A tryptophan on a loop was the most distinctive residue of this site. It belonged to our target, the R3H domain of the NF-X1-type zinc finger protein NFXL1 from Arabidopsis thaliana.

Here is the target's sequence: PKWVLAVEERCKFLVLGKARGSTSALKVHIFCPMQKDKRDTVRLIAERWKLGVSNAGWEPKRFTVVHVTA

And here is the 93-residue minibinder we started from: MSFEEIVRLVDSFLKAEGKSPRIRRRVRRALRRKRGSRIYRRIARALARSARERDRVLADPGLDVSERRDDGLLSRFKAAIRRLMNLIFELIN

In silico complex, binder last:
Amino acid sequence: PKWVLAVEERCKFLVLGKARGSTSALKVHIFCPMQKDKRDTVRLIAERWKLGVSNAGWEPKRFTVVHVTA
Amino acid sequence: MSFEEIVRLVDSFLKAEGKSPRIRRRVRRALRRKRGSRIYRRIARALARSARERDRVLADPGLDVSERRDDGLLSRFKAAIRRLMNLIFELIN
């Protein structure tokens, strides 16, 4: 699906920024609020890219934060 | 915001924080028992602040920060959440 591809692209940008070591590289991305099943999909994708992932907020505005790890 | 809304939102918050149904019922009963009290009003204000900080985080499209900048929006939101949880703990203890 198109939204899954967008999540993959954002994770890729975070990973590429880390690999370059740039001080201006993106370190975190905040995804819009989603239902749990979609948030779980984001988590699986982010983990595959070896990124840190957590949920924040509460329903119906609970959202996922993805970040570069050390 | 109304009492019914506050109870609903606190319950949703506690559910998101992984609290058991037993804890959530205890909090709900305490909110009813102490409706209008100082602790109740502090919880209502902390809930409203947490919602405002959440909305600020979500309004910053693609919150992307360089290594040189702190993520102050996320930090402020997390601090608001911590305060809310501390007040809820005070309510039931």
């Amino acid at each position: 699906p198109k939204w899954v591809l967008a999540v993959e692209e954002r994770c890729k940008f975070l990973v590429l920024g880390k690999a370059r070591g740039s001080t201006s590289a993106l370190k975190v991305h905040i995804f819009c609020p989603m239902q749990k099943d979609k948030r779980d999909t984001v988590r699986l994708i982010a983990e595959r890219w070896k990124l840190g992932v957590s949920n924040a907020g509460w329903e119906p505005k609970r959202f996922t934060v993805v970040h570069v790890t050390a | 915001m109304s009492f019914e809304e506050i109870v609903r939102l606190v319950d949703s918050f506690l559910k998101a924080e992984g609290k058991s149904p037993r804890i959530r019922r205890r909090v709900r009963r305490a909110l009813r028992r102490k409706r209008g009290s100082r602790i109740y009003r502090r919880i209502a204000r902390a809930l409203a602040r947490s919602a405002r900080e959440r909305d600020r985080v979500l309004a910053d499209p693609g919150l992307d920060v360089s290594e040189r900048r702190d993520d102050g929006l996320l930090s402020r939101f997390k601090a608001a959440i911590r305060r809310l949880m501390n007040l809820i703990f005070e309510l039931i203890n």

Every structure and every verdict on binding came from computation, with nothing measured.

At the outset, that tryptophan, target Trp58, lay among binder Phe13, Ala16, Leu47, Ser50, Phe77 and Ile81. Nearby, the binder's third helix met target Ile30, Pro33, Lys61 and Phe63. Each round altered the best design so far, which I'll call the baseline, and every change was in the binder.

## Round 1: position 50

Changing serine 50 to phenylalanine was predicted to weaken binding severely. The serine, on helix 3, had rested against target Trp58, and with a ring in its place the binder could not be positioned reliably. Presumably there was too little room.

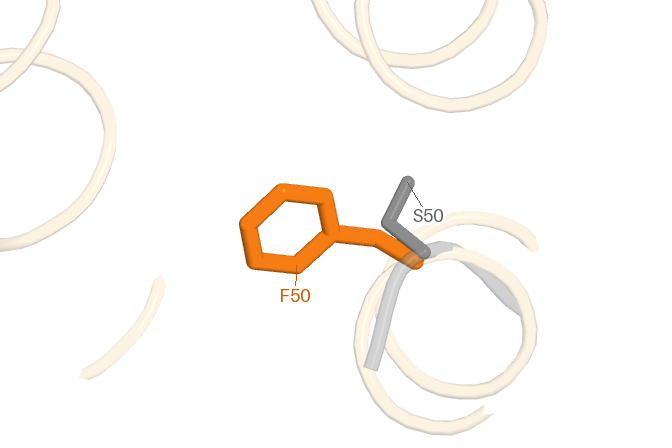
Serine 50 to phenylalanine, old side chain gray and new orange, with no target residue (blue in other close-ups) near enough to draw. Here and below, any dashes link polar atoms that lie close in one sampled model; some don't hold up in repeat predictions, and the text doesn't count them.

## Round 2: positions 67 and 68

Glutamate 67 to histidine, with arginine 68 to glutamine, left the ranking about level, so the baseline stayed. On helix 4, histidine leaned on target Lys27 just as glutamate had, while position 68 had no lasting partner either way. Backbone hydrogen bonds appeared at target Val28 and Ile30, perhaps offsetting bonds lost at target Glu59 and Arg62.

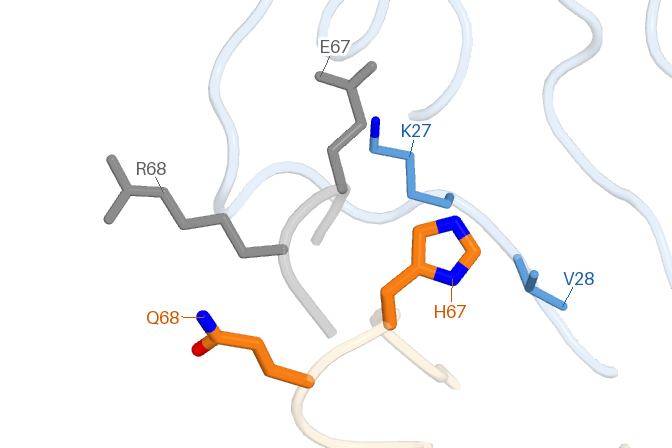
Glutamate 67 to histidine and arginine 68 to glutamine, with target Lys27 and Val28.

## Round 3: position 16

Alanine 16 to tryptophan brought a large predicted loss. This helix 1 alanine had nestled against target Trp58 and Arg62, its backbone hydrogen-bonded to the arginine. The variant had no trustworthy binding arrangement, suggesting that a space suited to a methyl group could not take an indole.

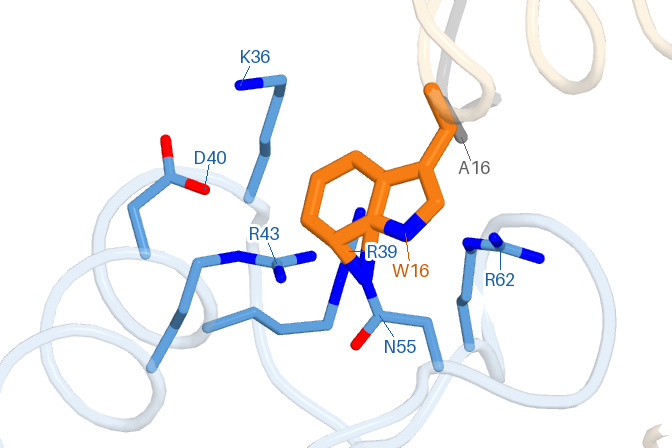
Alanine 16 to tryptophan, with target residues including Arg39, Asn55 and Arg62.

## Round 4: position 74

Leucine 74 to lysine ranked far lower. From helix 4, the leucine had only grazed target Val65, yet the modelled complex became uncertain without it. So light a contact hardly explains the result, though burying a charge or disturbing the binder's own fold might.

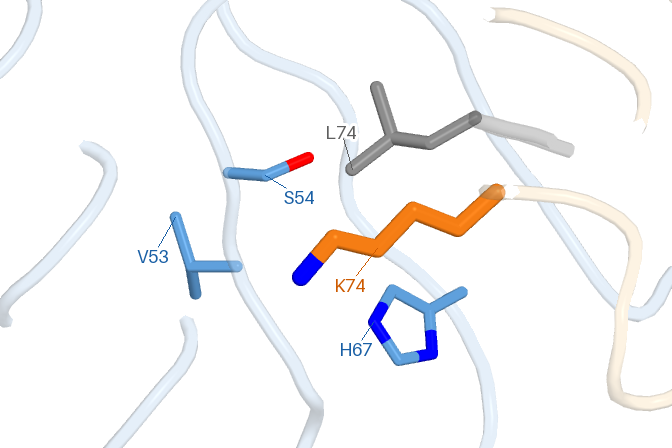
Leucine 74 to lysine, with target Val53, Ser54 and His67.

## Round 5: positions 50, 61 and 64

Serine 50 to alanine, proline 61 to alanine and aspartate 64 to glutamate together gave a slight predicted gain and became the baseline. Binder Ala50 stayed against target Trp58. In the binder's loop, Ala61 found a nonpolar contact with target Ile30 that proline had lacked, while position 64 gave up its salt bridge to target Arg10 and its contact with target Leu26. We can't credit any single change.

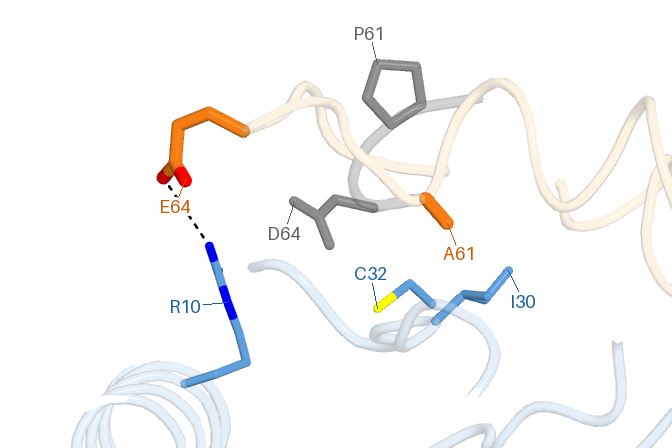
Aspartate 64 to glutamate and proline 61 to alanine, with target Arg10, Ile30 and Cys32.

## Round 6: positions 16 and 67

Alanine 16 to aspartate, paired with glutamate 67 to phenylalanine, was predicted to diminish binding. The aspartate hydrogen-bonded to the backbone of target Glu59, but also brought two negative charges together. Position 67 traded target Ser24 for Ile30 and a backbone bond to Val28. Repulsion may have outweighed those additions, though the two changes weren't separated.

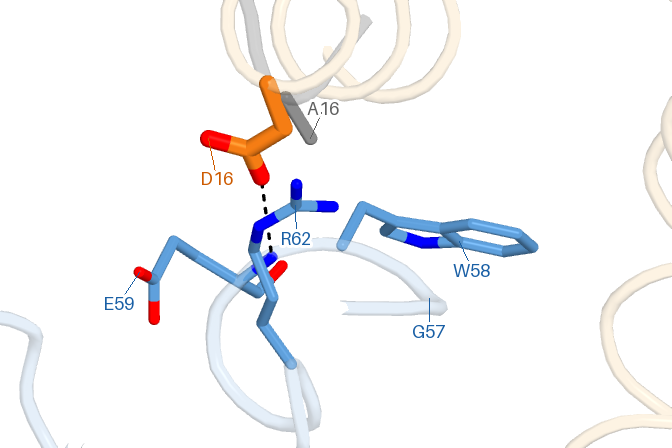
Alanine 16 to aspartate, with target Trp58, Glu59 and Arg62.

## Round 7: position 54

Arginine 54 to tyrosine was predicted to destabilize the complex greatly. The helix 3 arginine had lain against target Lys61, positive beside positive, so you might have expected relief. Instead, no convincing placement emerged, possibly because a rigid ring could not bend as arginine had.

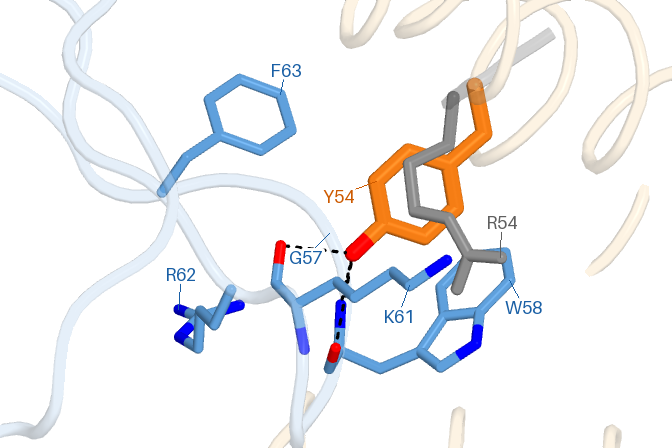
Arginine 54 to tyrosine, with target Trp58, Lys61 and Phe63.

## Round 8: positions 55, 67 and 71

Aspartate 55 to tryptophan, glutamate 67 to serine and aspartate 71 to leucine ranked far below the baseline. Binder Asp55 had formed a salt bridge with target Lys61, Glu67 had touched target Ser24, and Asp71 had brushed target Val28. Swapping the bridge for bulk is one plausible culprit, but the variant gave no dependable structure to check.

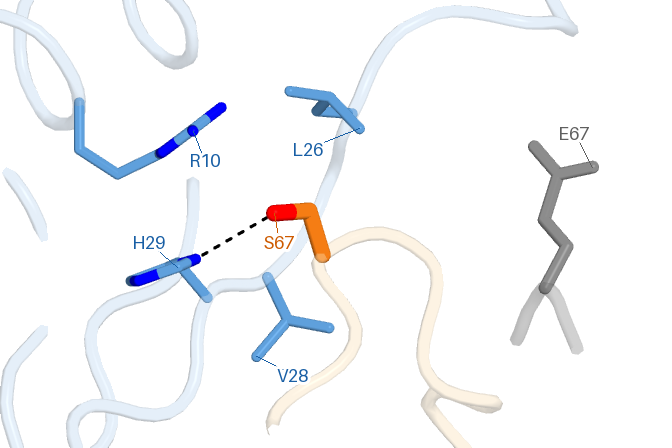
Glutamate 67 to serine, with target Arg10, Leu26, Val28 and His29.

## Round 9: position 70

Aspartate 70 to alanine was predicted to strengthen binding, and it was carried forward. The aspartate on helix 4 had made no consistent contact, whereas alanine settled against target Val28. A methyl group probably suited that greasy strand residue better than a carboxylate, which prefers water. Nearby, binder Ala61 also reached target Cys32.

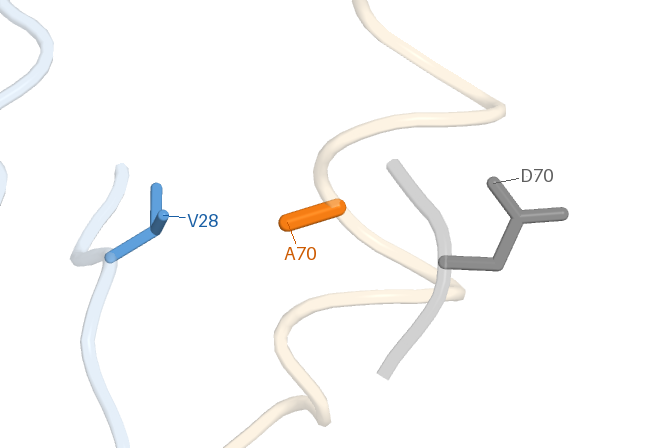
Aspartate 70 to alanine, with target Val28.

## Round 10: position 51

Alanine 51 to isoleucine made little predicted difference and wasn't kept. The larger helix 3 side chain turned a glancing contact with target Trp58 into a fuller one. However, binder Ala50 lost touch with that ring and binder Asp55 lost its salt bridge, so the effects may have cancelled.

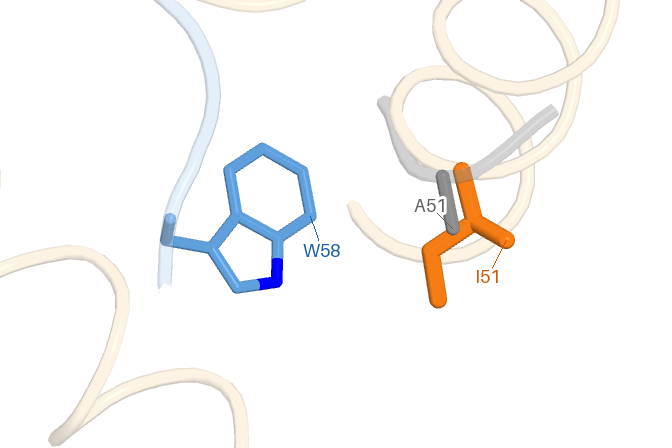
Alanine 51 to isoleucine, with target Trp58.

## Round 11: positions 13, 54 and 58

With phenylalanine 13 to tyrosine, arginine 54 to tryptophan and leucine 58 to valine, the predicted loss was large. Binder Phe13 had bordered target Trp58, Arg54 had met target Lys61, and Leu58 had covered target Pro33, Lys61 and Phe63. The new arrangement was too uncertain to read. A ring at 54 echoed round 7, but the added hydroxyl or shorter valine could also have mattered.

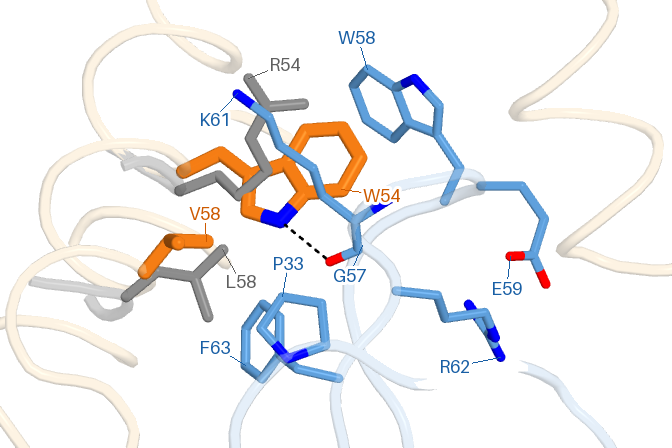
Arginine 54 to tryptophan and leucine 58 to valine, with target Pro33, Trp58, Lys61 and Phe63.

## Round 12: positions 54, 65 and 66

Arginine 54 to tryptophan, valine 65 to phenylalanine and serine 66 to isoleucine were predicted to weaken binding sharply. The two loop residues had only skimmed the target around Leu26, and again no reliable complex formed in the model. Suspicion fell on the ring at 54, beside target Lys61, although this round didn't isolate it.

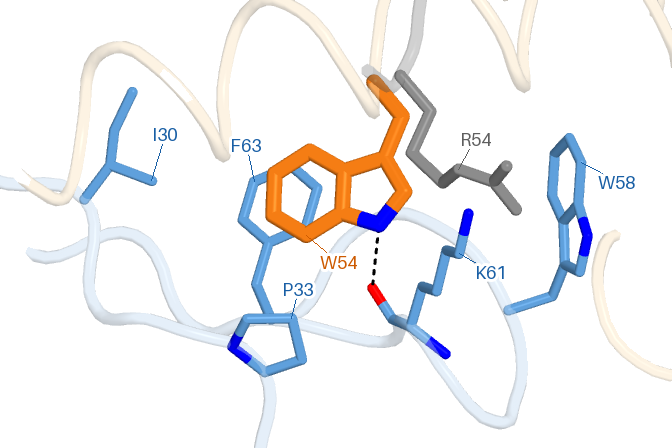
Arginine 54 to tryptophan, with target Ile30, Pro33, Trp58, Lys61 and Phe63.

## Round 13: position 81

Isoleucine 81 to alanine ranked about even, leaving the baseline in place. Shortening this helix 4 residue removed its contact with target Trp58, while binder Ser12 came up against the ring. Apparently this part of the tryptophan's surroundings was forgiving.

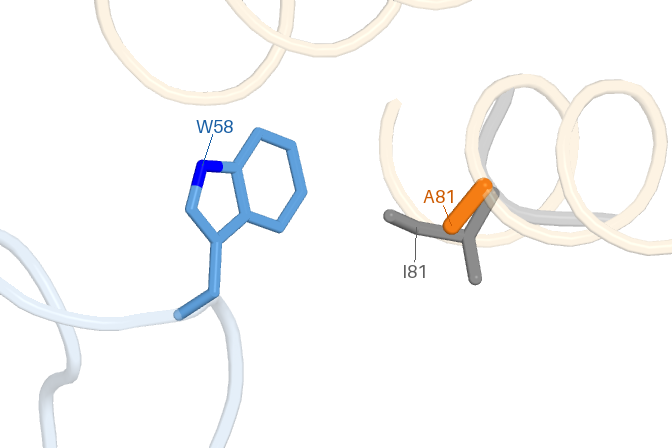
Isoleucine 81 to alanine, with target Trp58.

## Round 14: positions 50 and 70

Alanine 50 to tyrosine plus alanine 70 to isoleucine produced a steep predicted loss. The alanines had fitted against target Trp58 and Val28 respectively, and enlarging both left the binder's placement unresolved. Given round 1, crowding at 50 seemed a sufficient explanation, leaving isoleucine's part unknown.

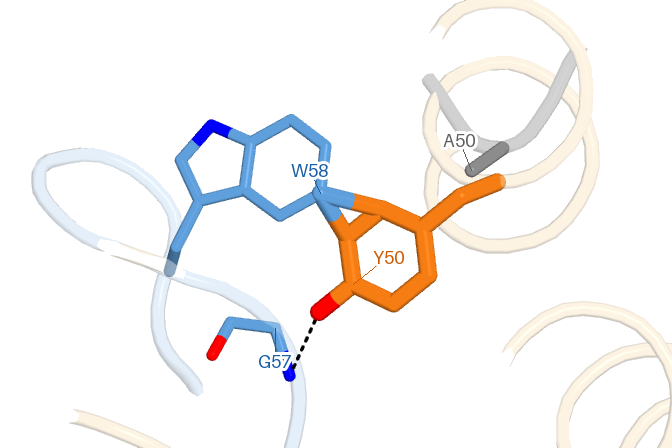
Alanine 50 to tyrosine, with target Gly57 and Trp58.

## Round 15: positions 58 and 70

Leucine 58 to isoleucine with alanine 70 to tryptophan probably ranked lower, and neither was retained. Isoleucine kept leucine's target partners, Pro33, Lys61 and Phe63. Tryptophan spread from target Val28 to Ile30 and Val65, but binder Leu74 lost its own contact with that last valine. The big ring may simply have displaced useful packing.

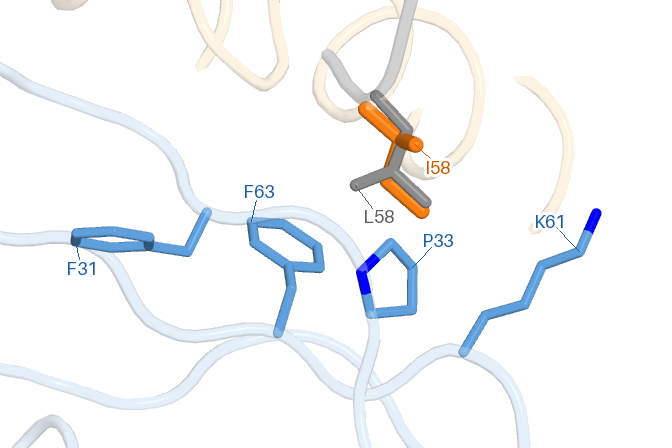
Leucine 58 to isoleucine, with target Phe31, Pro33, Lys61 and Phe63.

## Round 16: positions 54 and 64

Arginine 54 to methionine and glutamate 64 to proline were predicted to boost binding greatly, making a new baseline. Where arginine had met only target Lys61, methionine reached target Gly57, Trp58 and Phe63 as well. A neutral, flexible chain plausibly removed repulsion and fitted where rings had not. Proline gave up a salt bridge that glutamate had by then formed with target Arg10, but may have stiffened the loop, so the credit belonged to the pair.

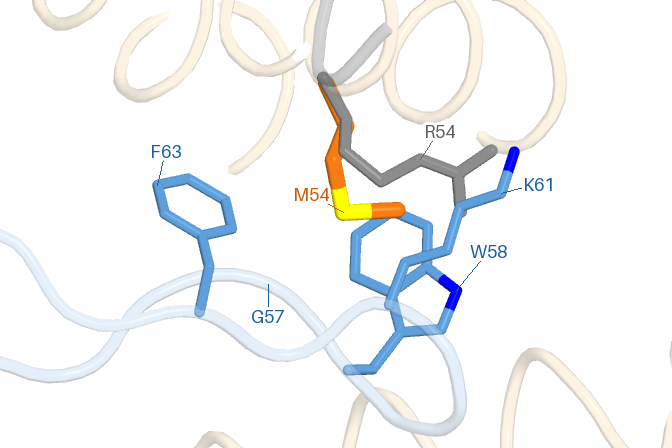
Arginine 54 to methionine, with target Gly57, Trp58, Lys61 and Phe63.

## Round 17: positions 54, 64 and 81

Methionine 54 to arginine, proline 64 to glutamate and isoleucine 81 to glutamate left predicted binding roughly unchanged, and the baseline stood. Arginine returned beside target Lys61, binder Glu64 lay against target Leu26, and binder Glu81 kept the contact with target Trp58. Undoing the previous round might have been expected to cost a lot. The contacts don't explain why it didn't, which tempers our reading of methionine.

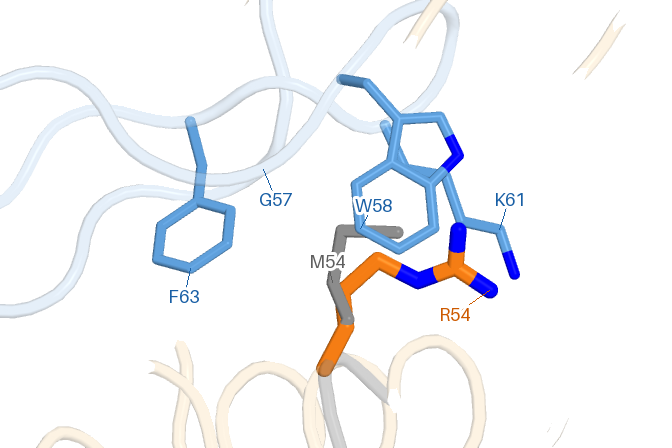
Methionine 54 to arginine, with target Gly57, Trp58, Lys61 and Phe63.

## The overall picture

The best design came from round 16 and ranked far higher than the start, with a confidently predicted interface. It carried serine 50 to alanine, arginine 54 to methionine, proline 61 to alanine, aspartate 64 to proline and aspartate 70 to alanine.

Here is its sequence: MSFEEIVRLVDSFLKAEGKSPRIRRRVRRALRRKRGSRIYRRIARALARAAREMDRVLADAGLPVSERRADGLLSRFKAAIRRLMNLIFELIN

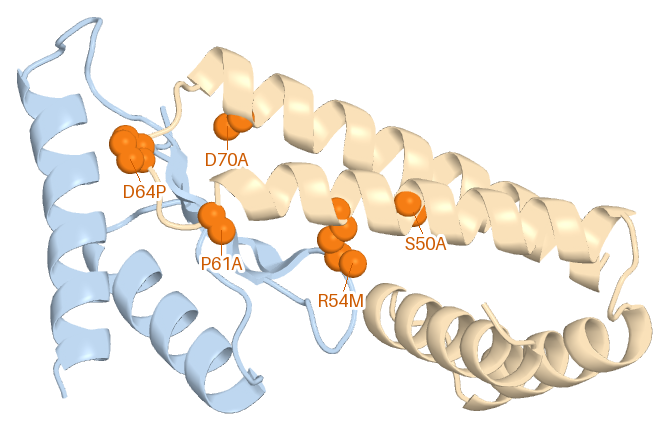
The final complex, target pale blue and binder pale orange, with side chains that differ from the start as orange spheres.

So what did this target want? The predictions favored a largely nonpolar cradle for its Trp58, built from binder Ser12, Phe13 and Phe77, with small residues at 16 and 50 and more freedom at 81. Over target Ile30, Pro33 and Phe63, they favored the binder's aliphatic Met54, Val57 and Leu58, with the methionine's support tied to proline at 64. An acid at binder position 55 complemented target Lys61.

Along the target's strands, they favored alanine over aspartate at binder position 70 and leucine over lysine at 74, while binder Ala61 and a backbone hydrogen bond from Gly62 engaged target Ile30. The clearest things to avoid in the binder were aromatic rings at 16, 50 and 54 and lysine at 74, followed more tentatively by an acid at 16 and bulk at 55 or 70.